The target is the galactitol-specific IIB component of a phosphotransferase system from Bacillota.

Target sequence: MKILTVCGAGQGTSLLLKMNIQEIADELDLDVEVDNTSISTAKTANADLILAGEYHAENAEELEKPVITVEDFMDKEEIKHKLEEFLKKGE

Starting antibody Fv, numbered sequentially along each chain: VH: EVQLVESGGGVVQPGGSLRLSCAVSGFTPINHWTHWVRQAPGKGLDWVSLIKAESGKTYYADSVKGRFTISRDSSKNSLYLQMNSLRTEDTALYYCAKSILLESPDGLSSALIWGQGTMVTVSS VL: DIQMTQSPSSLSASVGDRVTITCRASQSISSDLNWYQQKPGKAPKLLIYVASTLYSGVPSRFSGSGSGTDFTLTISSLQPEDFATYYCQQKYSIPRTFGPGTKVDIK

A model of the two together, with the target as the first chain:
């Protein structure tokens, strides 16, 4: 499963978001690859899931891919719960 | 439903080689880690190896490191274990196991489902 | 590596008895512990995951408890089909190590 993270310009937390997603995936034995990108690149990228900042949510609806909106990239519990809800739908 | 079928077991002499295969059938939209676990006759379960297919990362028990190689062919949905420099203590039933996603009251977790195993006997 | 131990290594009990099996980890594993049942000549089957949650189709006489380092599997009323070996496995770290097993024989 390939996951892309999308942060706004000037947000330095996309690496932390990537690390948090990878830790959550490892807790579940999930086979994932996580990369960060811009919203424009995400439109054409090959990915199964996009995690986007709250400010990108409306633009993310234009993507032909599943999108999770993250309010606080430092909140691992928020990210974990939202990822778990997505994974329940896929199983 | 996901099913696992191991093959490639047999009788070999010490120092010999074998390649085990695990055919994975059934549809899963989300991939999980796949493992090899072995059980010597009359003994307990002994974890051998796992592979994270997306990153290509592999992990081995110390007892097999440098002698065994786990690999996966996503095009064939197959898992392999190349076993070299085999020893009598490697004699065991070798299981292929795959993690599955499970719901609990506190969120998600994972556990293993197992194939039936393939027997490897290392004897002179 | 996280070392797992189990107690007892074997036991004999009568049908209807309450059976308790313990599993101990060499360090805290939170609740990242699964229990498997293996009958002779068969592959292991999942009983309990995340220390205390029963897997689908597992009889309610099975229960699990514990967190940290000490975990317990209980069979409230032993049945003839519970004649098996029981393994705990930690999934807190790699390698995902197993306990040595507890063999349950019916007297």
């Amino acid at each position: 499963m390939k996951i892309l993270t999308v942060c706004g310009a000037g947000q330095g937390t996309s690496l932390l978001l990537k690390m948090n997603i990878q830790e959550i995936a490892d807790e579940l034995d999930l086979d994932v690859e996580v990369d960060n990108t811009s919203i424009s690149t995400a439109k054409t990228a090959n990915a199964d899931l996009i995690l986007a900042g709250e400010y990108h949510a409306e633009n993310a609806e234009e993507l032909e891919k599943p999108v999770i909106t993250v309010e606080d990239f430092m909140d691992k519990e928020e990210i974990k719960h939202k990822l778990e809800e997505f994974l329940k739908k896929g199983e | 439903e996901v099913q696992l079928v191991e093959s490639g077991g047999g009788v070999v002499q010490p120092g010999g080689s074998l390649r085990l295969s695990c055919a994975v059938s059934g549809f899963t939209p989300i991939n999980h880690w796949t493992h090899w676990v072995r059980q010597a006759p009359g003994k307990g379960l002994d974890w051998v190896s796992l592979i994270k297919a997306e990153s290509g990362k592999t992990y081995y028990a110390d007892s097999v490191k440098g002698r065994f190689t786990i690999s996966r062919d996503s095009s064939k949905n197959s898992l392999y274990l190349q076993m070299n420099s085999l020893r009598t203590e490697d004699t065991a039933l070798y299981y292929c196991a795959k993690s599955i996603l499970l719901e609990s009251p506190d969120g998600l977790s994972s556990a293993l489902i197992w194939g039936q195993g393939t027997m490897v006997t290392v004897s002179s | 590596d996280i070392q797992m131990t189990q107690s007892p290594s074997s036991l004999s009990a009568s049908v209807g008895d309450r059976v308790t099996i313990t599993c101990r980890a060499s360090q805290s594993i939170s609740s990242d512990l699964n229990w498997y049942q293996q009958k002779p000549g068969k592959a292991p089957k999942l009983l309990i995951y995340v220390a205390s949650t029963l897997y689908s189709g597992v009889p309610s006489r099975f229960s699990g408890s514990g967190s940290g380092t000490d975990f317990t599997l209980t069979i409230s009323s032993l049945q003839p089909e519970d004649f098996a070996t029981y393994y705990c496995q930690q999934k807190y770290s790699i390698p995902r190590t197993f306990g040595p097993g507890t063999k349950v024989d019916i007297k």

All structures and binding outcomes here are computed, not measured.

## VH Glu54 and Ser99

Is asparagine in place of VH Glu54, with leucine in place of VH Ser99, likely to hurt the interaction? Yes, predicted binding is far worse. Glu54 hydrogen-bonds to target Met1 and Asp31, and Ser99 to target Asp29. Leucine cannot supply serine's hydroxyl, which may matter, but the mutant has no reliable pose to inspect. We keep the starting Fv as the working design.

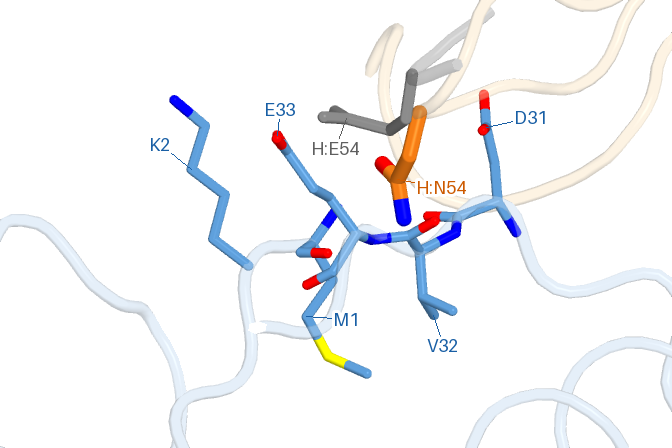
Asparagine (orange) in place of VH Glu54 (gray), overlaid on the earlier pose, with target Met1, Asp31 and Glu33 (blue). The close-ups each come from a single predicted structure, whose polar contacts are dashed; the text goes by what most predictions agree on, which may be fewer bonds.

## VH Gly107 and Ser110

Does a mutant with alanine in place of VH Gly107 and tyrosine in place of VH Ser110 bind less well? Yes, far less well by prediction, so we drop it. Gly107 only grazes target Glu84, while Ser110 rests against target Leu28. A bulky ring might crowd that spot, though the modelled complex is too uncertain to show it.

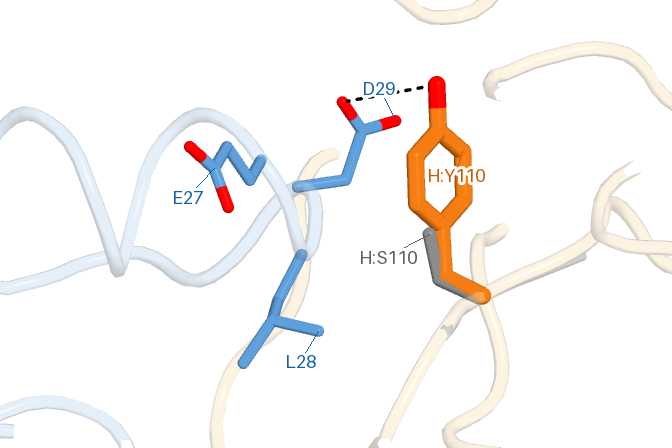
Tyrosine in place of VH Ser110, with target Glu27, Leu28 and Asp29.

## VH Lys52 and Ala53

We need something at least as good as the working design. Does arginine in place of VH Lys52, with aspartate in place of VH Ala53, clear that bar? No, it is predicted to fall short.

Position 52 keeps its salt bridge to target Asp26, and position 53 its backbone hydrogen bond to target Asp31. However, VH His32 loses contact with target Asp29, and VH Glu54 its bond to target Met1. Perhaps another carboxylate beside this acidic surface shifts the loops.

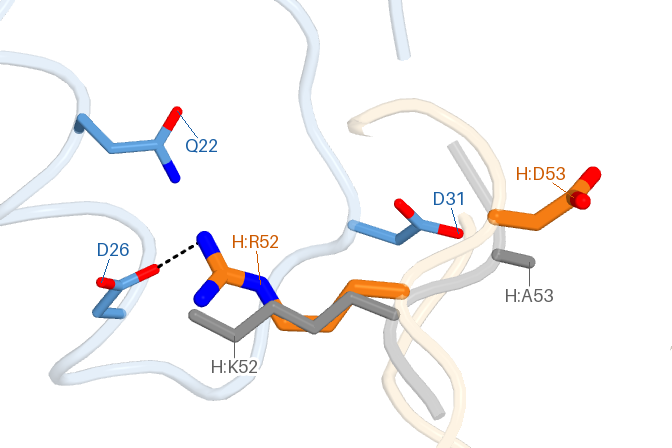
Arginine and aspartate in place of VH Lys52 and Ala53, with target Asp26 and Asp31.

## VH Pro29 and Ile30

How do arginine in place of VH Pro29 and histidine in place of VH Ile30 alter recognition? Predicted recognition improves, and this becomes the working design.

Proline hardly reaches target Gly90, whereas arginine lies against it and hydrogen-bonds to its backbone. Histidine keeps isoleucine's contact with target Leu87 but gives up Leu30. The added hold of CDR-H1 on the target's tail may explain the gain, although neither substitution is tested alone.

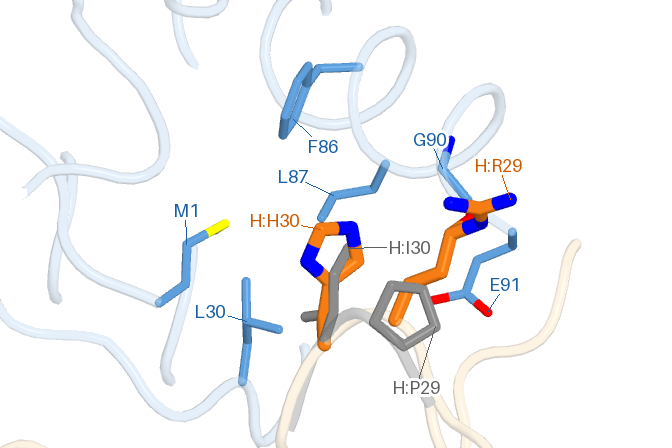
Arginine and histidine in place of VH Pro29 and Ile30, with target Leu30, Leu87 and Gly90.

## VH Glu54 and Ser109

True or false: methionine in place of VH Glu54, with leucine in place of VH Ser109, would outperform the working design? False, it is expected to underperform.

Methionine still touches target Asp31 through Glu33 but loses the hydrogen bond to Met1, and position 109 remains peripheral. VH Ser110 and VL Lys91 also lose bonds to the target's backbone, and VH Leu108 leaves target Leu28. These losses apparently outweigh any relief of repulsion from target Glu33.

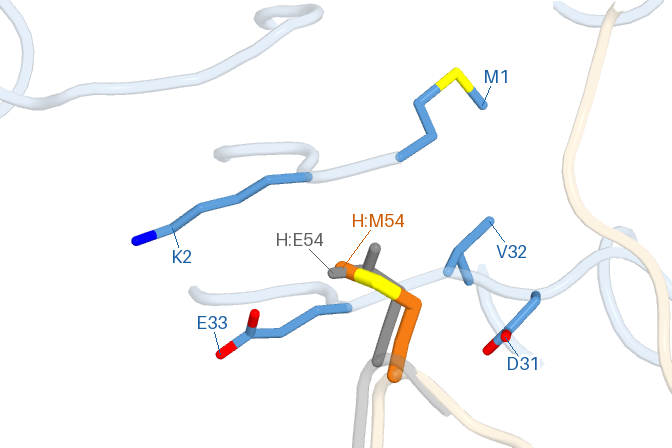
Methionine in place of VH Glu54, with target Met1, Asp31, Val32 and Glu33.

## VH Trp33 and Ser99

Could you tell me whether leucines in place of VH Trp33 and VH Ser99 would hurt the interaction? Yes, they are predicted to hurt it badly, and no dependable pose emerges. Trp33 spreads across target Asp26, Asp29 and Asp31, while Ser99 hydrogen-bonds to that same Asp29. Two purely hydrocarbon side chains probably make poor neighbours for these carboxylates.

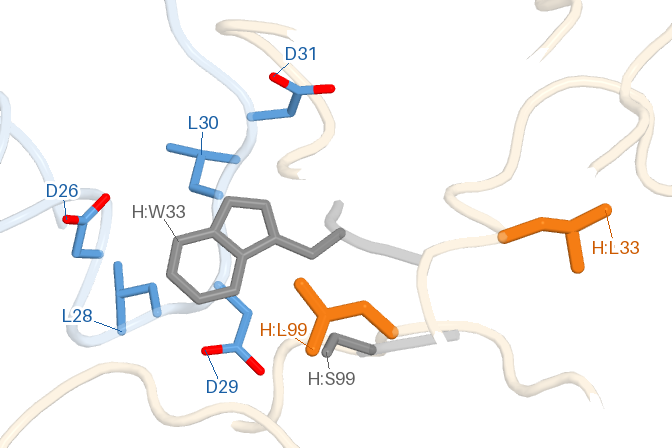
Leucines in place of VH Trp33 and Ser99, overlaid on the earlier pose, with target Asp26, Asp29 and Asp31.

## VH Leu108 and Ser109

With arginine in place of VH Leu108 and leucine in place of VH Ser109, does the antibody bind less well? Yes, computed binding is much poorer. Leu108 nestles among target Leu28, Glu84, Leu87 and Lys88, whereas Ser109 merely brushes Leu28. Putting a charge into that partly greasy site is a plausible cause, but the mutant cannot be placed with confidence.

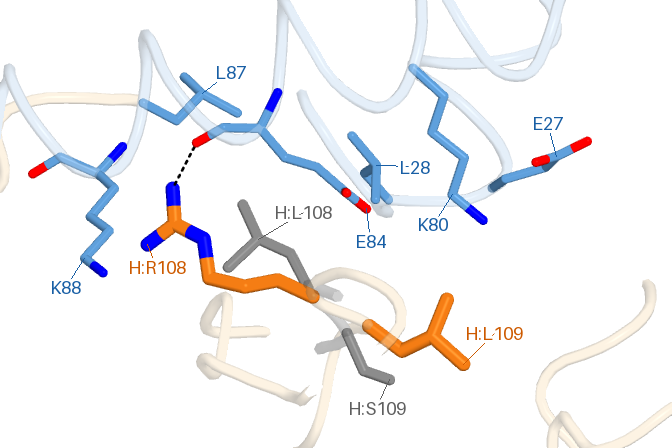
Arginine and leucine in place of VH Leu108 and Ser109, with target Leu28, Glu84, Leu87 and Lys88.

## VH His32 and Trp33

Does alanine in place of VH His32, with arginine in place of VH Trp33, meet the working design's standard? Yes, and it is predicted to surpass it, so both substitutions carry forward.

Where tryptophan lies against target Asp26, Asp29 and Asp31, arginine forms salt bridges with all three, keeping the backbone hydrogen bond to Asp29. Alanine surrenders most of histidine's contact with target Asp29 and Leu30, and VH Glu54 and VL Arg96 each lose a hydrogen bond. Charge complementarity plausibly outweighs these losses, though the credit belongs to the pair.

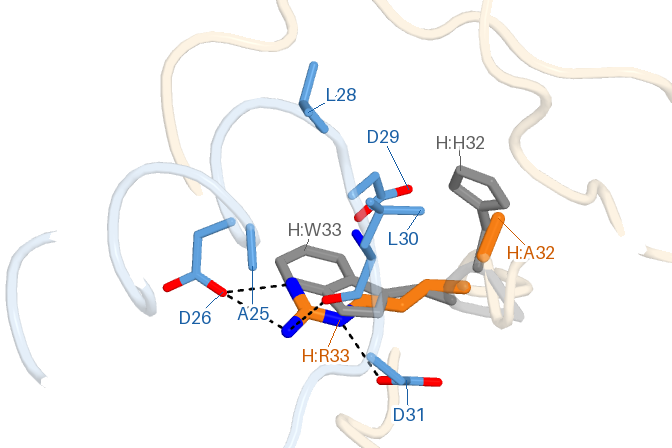
Alanine and arginine in place of VH His32 and Trp33, with target Asp26, Asp29, Leu30 and Asp31.

## VH Arg29 and Glu54

What happens to recognition with lysine in place of VH Arg29 and glycine in place of VH Glu54? It is predicted to worsen. Arg29 now hydrogen-bonds to the backbone of target Lys89, but lysine finds no lasting partner. Glycine largely abandons target Val32 and Glu33, and VH Arg33 loses its packing against target Asp31. Either substitution could be responsible, and neither is kept.

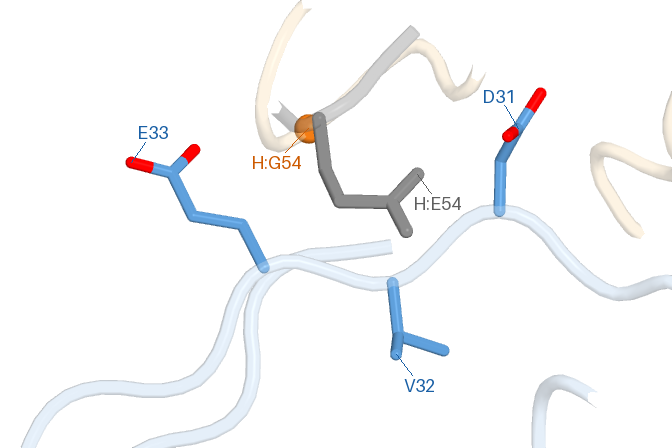
Glycine in place of VH Glu54, with target Asp31, Val32 and Glu33.

## VH Ala32 and Glu54

True or false: glutamate in place of VH Ala32, with aspartate in place of VH Glu54, would beat the working design? False, the two roughly tie in prediction, so the working design stays.

Glu32 settles against target Leu30, and Asp54 adds hydrogen bonds to target Gln22, Asp31 and Val32. Yet its negative charge remains near target Asp26 and Asp31, while VH Ala53 and Ser110 lose packing. The gains and losses may simply cancel.

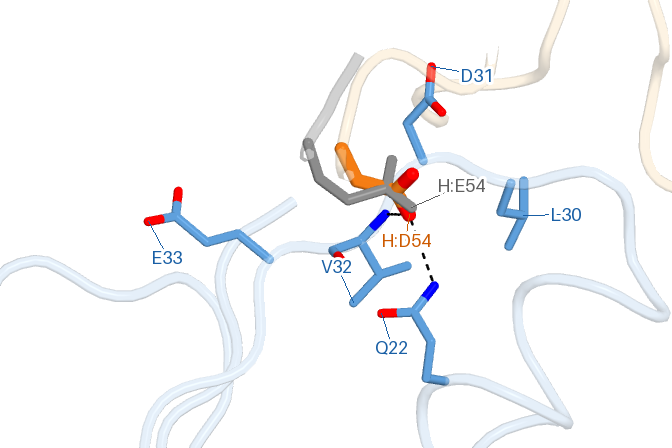
Aspartate in place of VH Glu54, with target Gln22, Asp31 and Val32.

## VH Lys52 and Gly107

Would you expect harm from arginine in place of VH Lys52 and aspartate in place of VH Gly107? Yes, the modelled interaction suffers. Arginine preserves the salt bridge to target Asp26, and VL Arg96 regains a bond to that residue's backbone, but Asp107 brings a negative charge close to target Glu84. Repulsion is a reasonable suspect, although arginine may carry its own cost.

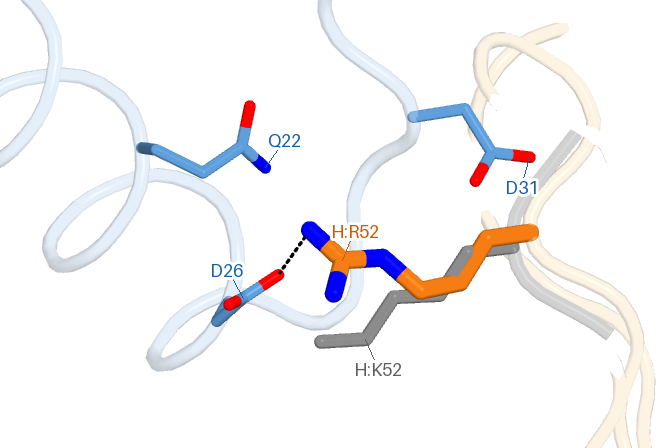
Arginine in place of VH Lys52, with target Gln22, Asp26 and Asp31.

## VH Leu101 and Leu108

Is binding weaker with histidine in place of VH Leu101 and alanine in place of VH Leu108? Yes, it is predicted to be far weaker, with no trustworthy pose. Between them, these CDR-H3 leucines cover target Leu28, Leu30 and Leu87. A polar ring and a lone methyl group probably cannot replace that hydrophobic contact.

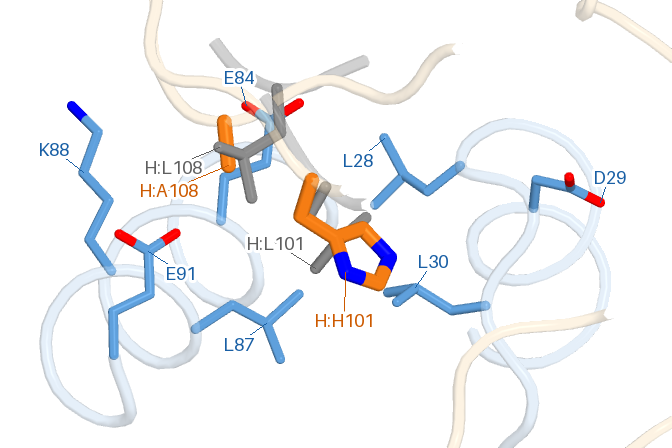
Histidine and alanine in place of VH Leu101 and Leu108, with target Leu28, Leu30 and Leu87.

## VH Arg33 and Leu101

Can histidine in place of VH Arg33, with isoleucine in place of VH Leu101, at least match the working design? No, the prediction falls far short. Histidine, shorter and mostly neutral, is unlikely to bridge the target's three aspartates. Isoleucine branches nearer the backbone and may fit the target's leucines less well. With the pose unresolved, both explanations remain guesses.

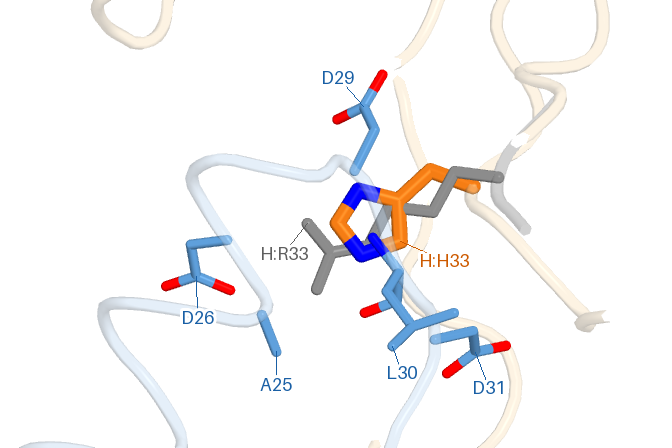
Histidine in place of VH Arg33, with target Asp26, Asp29 and Asp31.

## VH Glu54 and VL Arg96

How does recognition respond to tyrosines in place of VH Glu54 and VL Arg96? Computed recognition worsens sharply. Glu54 leans on target Val32 and Glu33, and Arg96 forms a salt bridge with target Asp29. Neutral tyrosine cannot replace that bridge, which may explain the drop, but the new contacts are too uncertain to read.

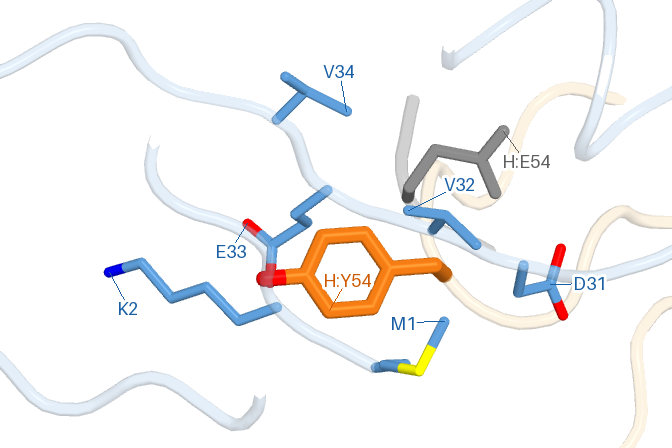
Tyrosine in place of VH Glu54, overlaid on the earlier pose, with target Asp31, Val32 and Glu33.

## VH Leu101 and Ser110

True or false: isoleucine in place of VH Leu101, with aspartate in place of VH Ser110, would outdo the working design? False, it is predicted to do far worse. Both original residues touch target Leu28. Aspartate could put a charge against that hydrophobic residue, near target Glu27 and Asp29, while isoleucine could disturb the fit. No convincing pose emerges to separate these possibilities.

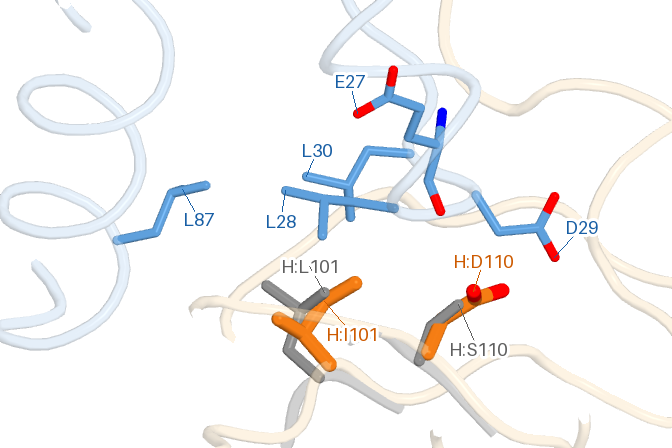
Isoleucine and aspartate in place of VH Leu101 and Ser110, overlaid on the earlier pose, with target Leu28, Asp29 and Leu30.

## What the target asks for

The best design carries VH Arg29, His30, Ala32 and Arg33. It is predicted to bind far better than the start, with moderate confidence in its modelled interface.

Final sequence: VH: EVQLVESGGGVVQPGGSLRLSCAVSGFTRHNARTHWVRQAPGKGLDWVSLIKAESGKTYYADSVKGRFTISRDSSKNSLYLQMNSLRTEDTALYYCAKSILLESPDGLSSALIWGQGTMVTVSS VL: DIQMTQSPSSLSASVGDRVTITCRASQSISSDLNWYQQKPGKAPKLLIYVASTLYSGVPSRFSGSGSGTDFTLTISSLQPEDFATYYCQQKYSIPRTFGPGTKVDIK

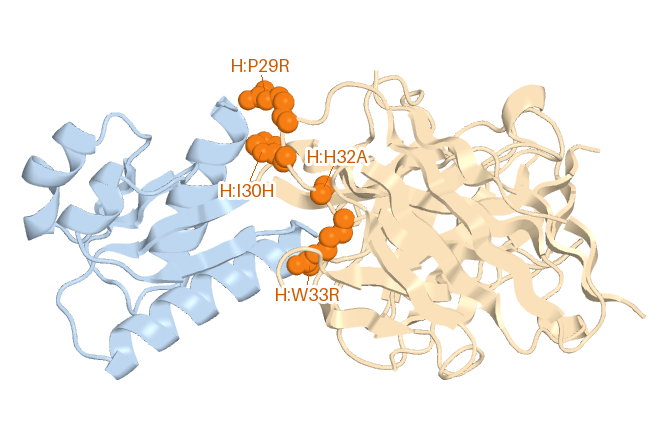
The final complex, with the target pale blue, the binder pale orange and the changed side chains as orange spheres.

The predictions favor positive charge facing target Asp26, Asp29 and Asp31, supplied by VH Arg33, VH Lys52 and VL Arg96, with a small hydrogen-bond donor at VH 99. They favor leucines at VH 101 and 108 against the target's hydrophobic patch of Leu28, Leu30 and Leu87, a small neutral residue at VH 110, and arginine at VH 29 to reach the target's tail.

They argue against acids at VH 53, 107 and 110, and against neutral replacements for VH Glu54, despite its acidic neighbours. Because every mutant carries two substitutions, each of these preferences remains an inference.